# Reading a Binder Against a Phage Tail Tube Protein, Swap by Swap

The surface in question is a strand-rich face of a phage tail tube protein from Xanthomonadaceae. Along one side run E116, T118, E119, V120, V121 and G122. Beside them lie the small hydrophobic side chains of V79 and V87, and further out are K14 and D17, then a loop with A2 and K6. Proteins of this family stack into the tube through which phage DNA passes.

Target sequence: MANPLKRMGKATIKVGDVTVESMPGATLSPGGIARTTVNGANKVLGFTETPAPSHLEFSVAVKRGFQPSSLHTDNASIVFTTDTGQVYTISNAWSLNAPNMDSGAGTAAYVFEGPEATEVVG

The binder is a 77-residue miniprotein. Its strand 1 (K2 to Y4) pairs with the target through backbone hydrogen bonds at E119 and V121, strands 3 to 5 cover the middle of the face, and its loops reach the edges.

Starting binder sequence: SKKYKPKKIDIKGKSEDELRKILLEYMSKEDAEETLKALRESDPSEPNNSLGRKDGKNYWFIFYQKYGVLRVLEVIN

Every structure and every outcome here is computed; nothing was measured in a laboratory.

## Y4T + K66E + R71W

On the binder, Y4 in strand 1 pairs with the backbone of E119 and V121 and rests its side chain on V120. K66, in a loop, has only loose contact with M1 and A2. R71 in strand 5 hydrogen-bonds to the backbone of G85 and G122. What is the predicted effect of Y4T + K66E + R71W on binding?

Positive, and by a large margin: this variant becomes the best design so far, and all three swaps are carried forward. T4 keeps the pairing and touches T118 and V120, E66 hydrogen-bonds to the backbone of A2, and W71 covers V87, V120, V121 and G122. A broad aromatic ring probably suits that hydrophobic patch better than a charged arginine, though the three swaps are not separated.

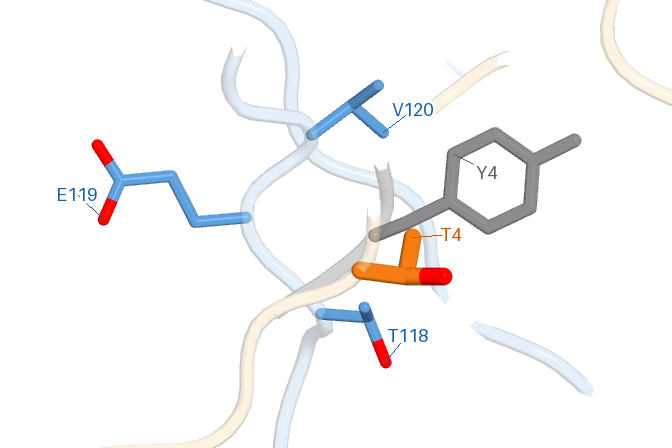
Y4T beside the target's T118, E119 and V120, with the old side chain in gray, the new one in orange and the target's residues in blue. The close-ups each come from a single predicted structure, whose polar contacts are dashed; the description keeps to bonds found in a majority of the models.

## S45Q + E46F + N77M

S45 touches the target's A2. E46 forms salt bridges with K6 and K10 but also sits near D83, a like charge. N77, at the binder's end, has slight contact with N75, A76 and S77 of the target. Had the design taken S45Q + E46F + N77M, would the binder be expected to hold the target more firmly?

No, far less firmly, by prediction. The best design so far stands. The model finds no pose it can trust for this variant, so there are no new contacts to reason from, and the drop can't be pinned on any one swap.

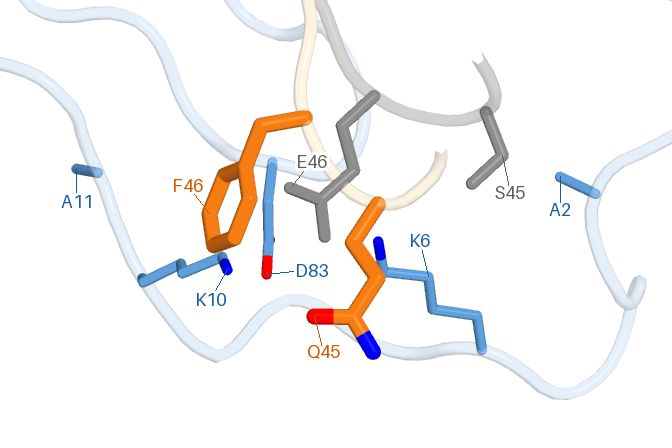
E46F and S45Q laid onto the earlier design's pose, near the target's A2, K6, K10, A11 and D83.

## K2R + T4Y + W60L

K2 lies against E116 and T118 and makes backbone hydrogen bonds to E116 and E119. T4 pairs with E119 and V121, and W60 in strand 4 covers K14 and V79. True or false: relative to the best design so far, K2R + T4Y + W60L is predicted to favor binding.

False; it is predicted to disfavor binding, and the swaps are dropped. The whole pose shifts. R2 now forms a salt bridge with D17, Y4 rests on V79 and T89, and L60 still meets K14 and V79. The likely cost is the strand pairing with E119 and V121, which the new pose gives up, but the swaps share the blame.

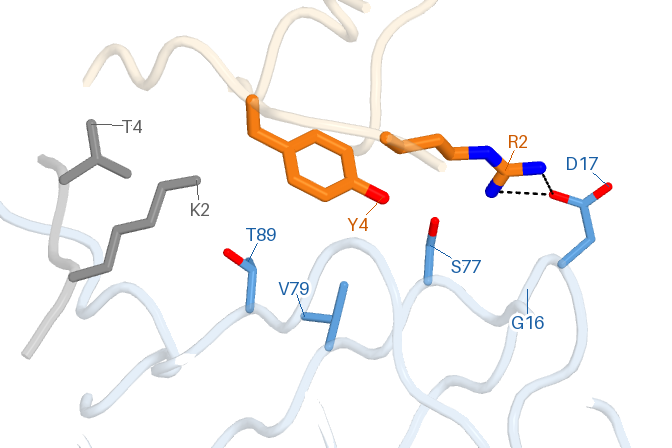
K2R and T4Y with the old binder laid onto the new pose, near the target's G16, D17, S77, V79 and T89.

## K3M + R53N

K3 in strand 1 rests on V121, and R53 in strand 3 forms a salt bridge with D17. Is binding predicted to be better after K3M + R53N, or not?

Not; it is predicted to be worse, and the best design so far is unchanged. The pose shifts again: M3 moves to S77, V79 and T89, while K2 loses its contacts with E116 and T118. N53 has no lasting contact with the target. Asparagine carries no charge, so it can't replace the salt bridge to D17, which may be part of the loss.

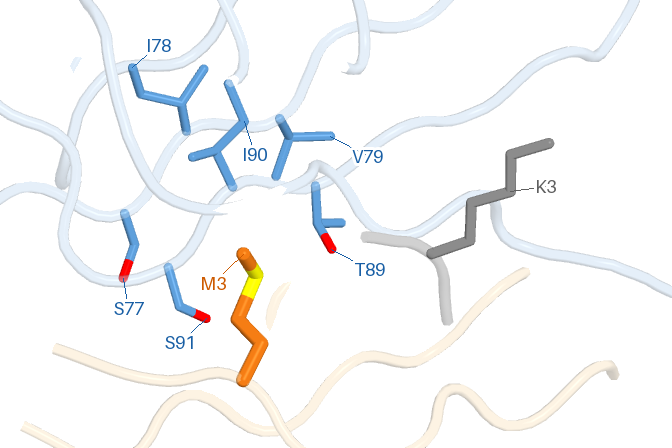
K3M with the old binder laid onto the new pose, near the target's S77, I78, V79, T89, I90 and S91.

## W60L + N77M

W60 covers K14 and V79. N77 has only slight contact with N75, A76 and S77 of the target. What is the predicted effect of W60L + N77M on binding?

Positive. The variant is predicted to be better and becomes the best design so far, with both swaps carried forward. L60 keeps V79 but leaves K14, and M77 now rests on G16. Nearby, I62 gains V87 while W71 loses it. Methionine offers more nonpolar surface than asparagine, which may help at G16, but the pair was not split.

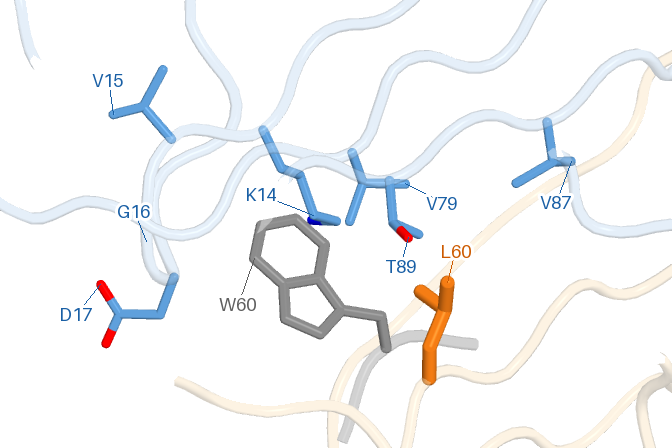
W60L among the target's K14, V15, G16, D17, V79, V87 and T89.

## K5M + E66L

K5 passes close to V121 without much contact. E66 touches A2 and hydrogen-bonds to its backbone. Had the design taken K5M + E66L, would the binder be expected to hold on more firmly?

No, far less firmly, by prediction; neither swap is kept. The model can't place this variant with confidence, so its contacts are unknown. Leucine can't form the side-chain hydrogen bond that E66 made, a possible contributor.

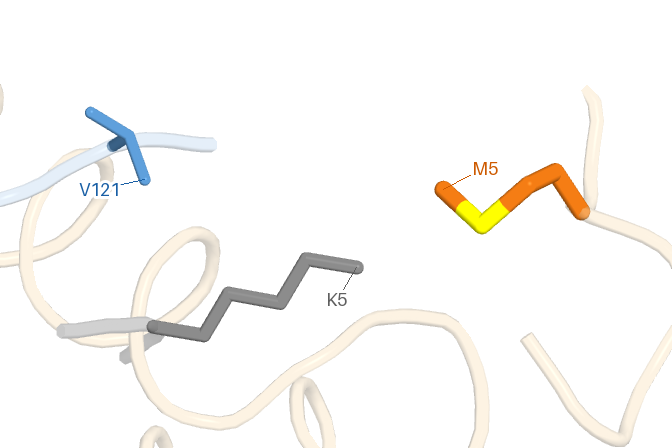
K5M laid onto the earlier design's pose, near the target's V121.

## K5R + P47Q

K5 again has only light contact with V121. P47, in a loop, sits against T81, D83 and G85. True or false: relative to the best design so far, K5R + P47Q is predicted to favor binding.

False; it is predicted to disfavor binding strongly, and the swaps are set aside. R5 stays as loosely placed as the lysine was. Q47 keeps only faint contact with T81, G85 and V87, and elsewhere K8 comes away from G122. Polar glutamine probably replaces the compact, nonpolar proline poorly, though P47Q was not tried alone.

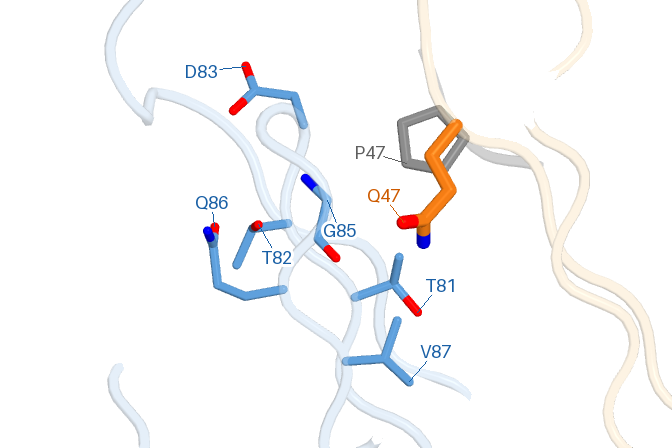
P47Q near the target's T81, T82, D83, G85, Q86 and V87.

## K3R + W71R

K3 rests on V121, and W71 covers V120 and G122. Is binding predicted to be better after K3R + W71R, or not?

Not; it is predicted to be far worse, and the best design so far stays. R3 holds the same contact with V121. R71 hydrogen-bonds to the backbone of G122 but no longer covers V120. K8 also loses G122, and E46 loses its salt bridge with K6. As before, a charged side chain seems a weak substitute for an aromatic one on this patch.

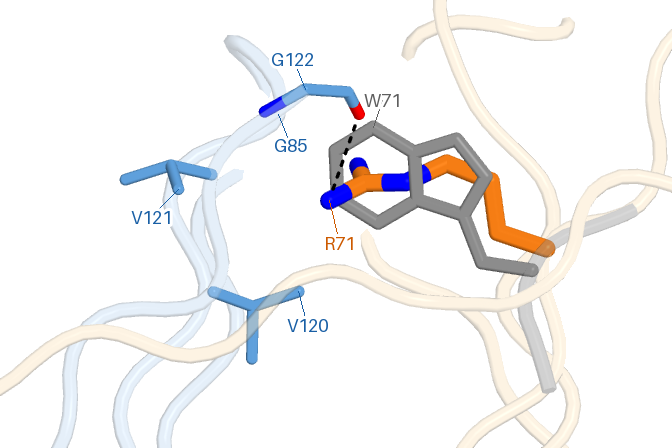
W71R near the target's G85, V120, V121 and G122.

## K7I + S45Q + E46F

K7 in strand 2 has no lasting contact with the target. S45 only grazes A2, and E46 bridges to K6 and K10 with D83 close by. What is the predicted effect of K7I + S45Q + E46F on binding?

Negative, and strongly so; nothing is carried forward. F46 does settle against K10, A11, T12, T82 and D83, while Q45 is only loosely near K6 and D83. Against that, E66 loses its hydrogen bond to A2 and M77 leaves G16. I7 still doesn't touch the target. These modest losses don't fully explain so large a drop.

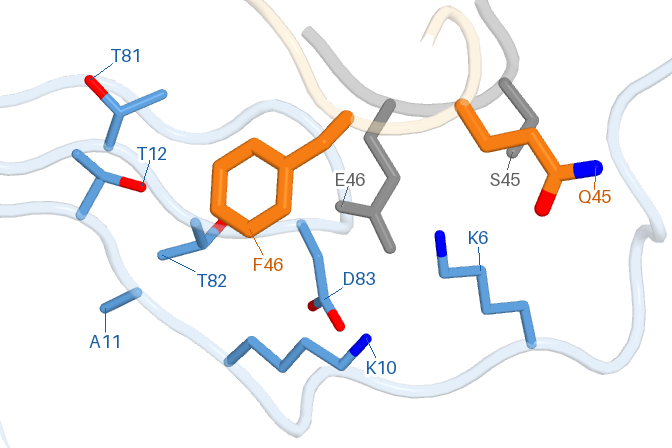
E46F and S45Q near the target's K6, K10, A11, T12, T81, T82 and D83.

## S45F + N49W

S45 has slight contact with A2. N49 in strand 3 lies against K14 and hydrogen-bonds to T81. Had the design taken S45F + N49W, would the binder be expected to hold on more firmly?

No, far less firmly, by prediction, so both swaps are discarded. No trustworthy pose emerges. Tryptophan is much larger than asparagine and may not fit where N49 sat, but without a pose this is only a guess.

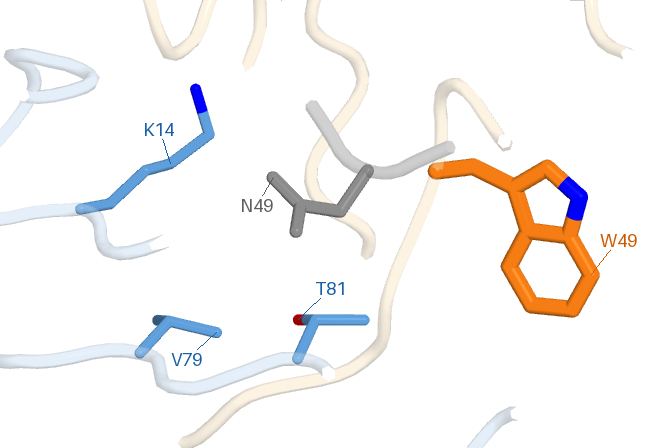
N49W laid onto the earlier design's pose, near the target's K14, V79 and T81.

## Y26F + S45Q + E46F

Y26 sits in helix 1, without lasting contact with the target. S45 grazes A2, and E46 has its salt bridges to K6 and K10. True or false: relative to the best design so far, Y26F + S45Q + E46F is predicted to favor binding.

False; it is predicted to disfavor binding, and the swaps are not kept. F46 again meets K10, A11, T12, T82 and D83, and Q45 makes a backbone hydrogen bond to K6. E66 loses its hydrogen bond to A2, yet K2 and Y67 gain contacts. On balance the contacts don't account for the result.

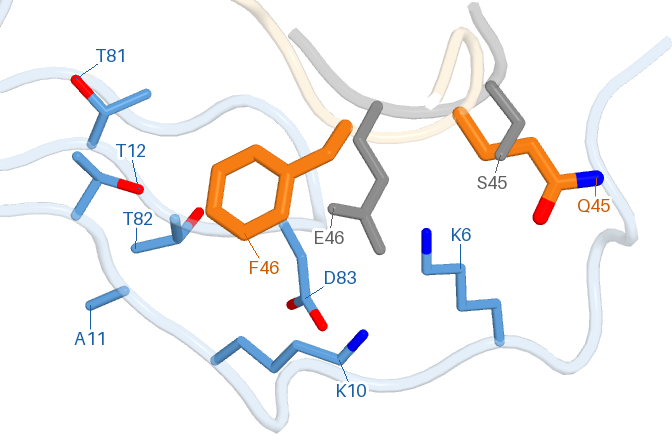
E46F and S45Q near the target's K6, K10, A11, T12, T81, T82 and D83.

## P6E + L51N + Y64W

P6 rests on V120, L51 on K14 and D17, and Y64 touches G85 and hydrogen-bonds to its backbone. Is binding predicted to be better after P6E + L51N + Y64W, or not?

Not; it is predicted to be far worse, and the best design so far remains. The model offers no reliable pose. Two of the swaps put polar side chains where nonpolar ones met the target, which may be costly, but no single swap can be blamed.

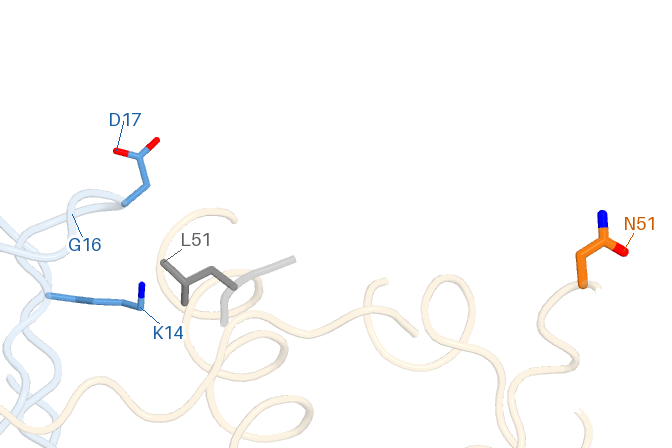
L51N laid onto the earlier design's pose, near the target's K14, G16 and D17.

## S45Q + E46F + V75I

S45 grazes A2, E46 bridges to K6 and K10 beside D83, and V75, in a loop, has no lasting contact with the target. What is the predicted effect of S45Q + E46F + V75I on binding?

Positive. The variant is predicted to be better and becomes the best design so far, with all three swaps carried forward. Q45 touches A2 and hydrogen-bonds to K6, while F46 spreads over K10, A11, T12, T81, T82 and D83. I75 still doesn't touch the target. The phenylalanine gives up salt bridges but also removes a negative charge from beside D83. Since the same pair fell short alongside K7I or Y26F, its value seems to depend on its company.

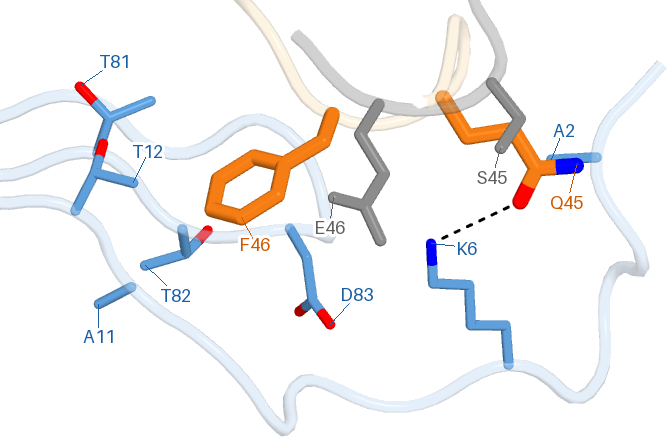
E46F and S45Q near the target's A2, K6, A11, T12, T81, T82 and D83.

## K3A + K8M + Q45L

K3 rests on V121. K8 touches G122 and hydrogen-bonds to its backbone, and Q45 touches A2 and hydrogen-bonds to K6. Had the design taken K3A + K8M + Q45L, would the binder be expected to hold on more firmly?

No, less firmly, by prediction; the swaps are dropped. A3 is left with faint contact, M8 keeps G122 without the hydrogen bond, and L45 only hovers near K6 and D83. Methionine and leucine can't supply the side-chain hydrogen bonds that K8 and Q45 made, a likely part of the loss.

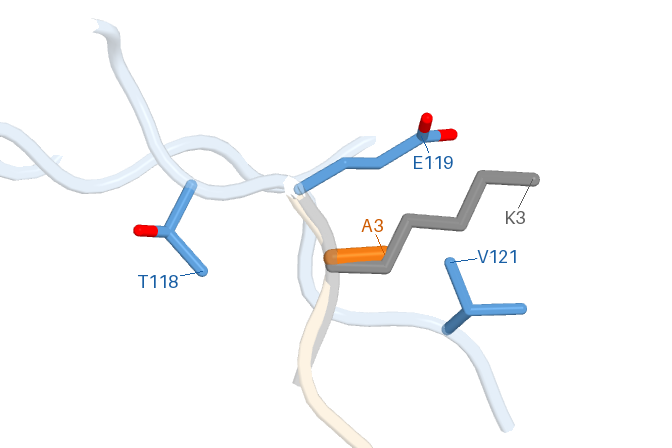
K3A near the target's T118, E119 and V121.

## K2Y + P6K + L60F

K2 lies on E116 and T118, with backbone hydrogen bonds to E116 and E119. P6 rests on V120 and L60 on V79. True or false: relative to the best design so far, K2Y + P6K + L60F is predicted to favor binding.

False; it is predicted to disfavor binding strongly, and none of it is kept. The variant has no dependable pose. A charged lysine in place of P6 is probably a poor match for V120, but the other two swaps may matter as much.

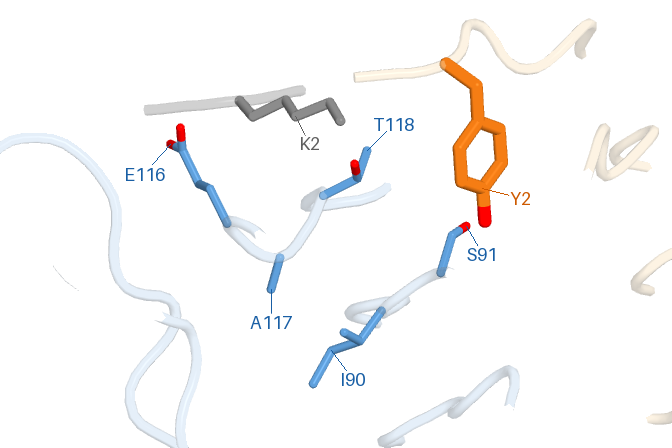
K2Y laid onto the earlier design's pose, near the target's I90, S91, E116, A117 and T118.

## T4L + M77N

T4 pairs with E119 and V121 and rests on T118 and V120. M77 sits on G16. Is binding predicted to be better after T4L + M77N, or not?

Not; it is predicted to be far worse, and the best design so far stands. L4 keeps the backbone pairing but loses its side-chain contacts with T118 and V120. N77 leaves G16 for a hydrogen bond with the target's S77, and P47 loses G85. The lost side-chain contacts probably matter, though the two swaps can't be told apart.

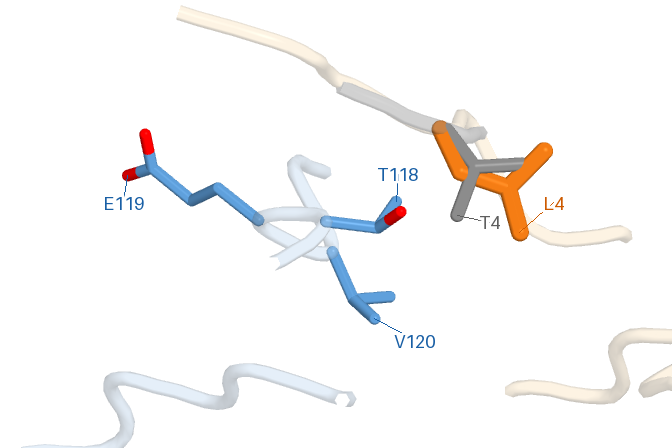
T4L near the target's T118, E119 and V120.

## The Overall Best

The best design overall is the one that took up S45Q + E46F + V75I. It also carries Y4T, K66E, R71W, W60L and N77M, and is predicted to bind far better than the starting binder.

Final binder sequence: SKKTKPKKIDIKGKSEDELRKILLEYMSKEDAEETLKALRESDPQFPNNSLGRKDGKNYLFIFYQEYGVLWVLEIIM

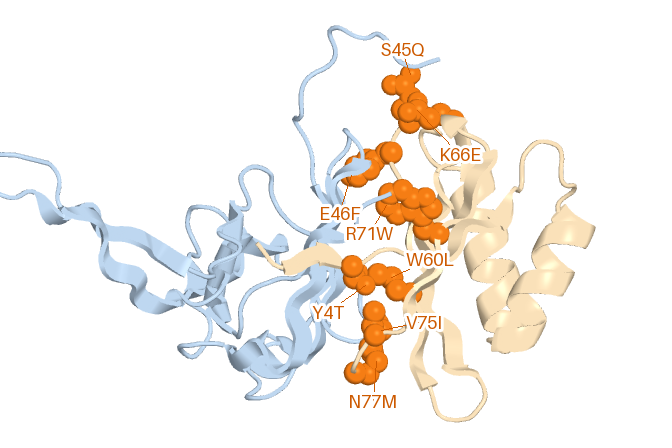
The whole final complex, with the target in pale blue, the binder in pale orange and the side chains that differ from the start as orange spheres.

## What This Target Wants From a Binder

The predictions favor a first strand that keeps its backbone pairing with E119 and V121. Within it, threonine at position 4 fares better than tyrosine or leucine, and lysine at position 3, against V121, was never improved on by methionine, arginine or alanine. Pairing alone is not enough, since T4L kept it and still fell.

At position 71, facing V120 and G122, they favor a broad aromatic side chain: tryptophan arrived with a large gain, and its return to arginine came with a large loss. Positions 6, 47 and 51 seem to want compact nonpolar residues, and polar or charged replacements there are best avoided. Leucine at 60, on V79, and methionine at 77, on G16, look useful, though each also appeared in a failing combination.

At the loop edge, glutamine at 45 and phenylalanine at 46 can serve K6 and the surface from K10 to D83, but only one of their four combinations gained. Side-chain hydrogen bonds to backbone, as from K8 to G122 and Y64 to G85, seem worth keeping, as does the charge of R53 near D17.

Nearly all of this rests on swaps made together, so each position is a lead to test alone, not a settled rule.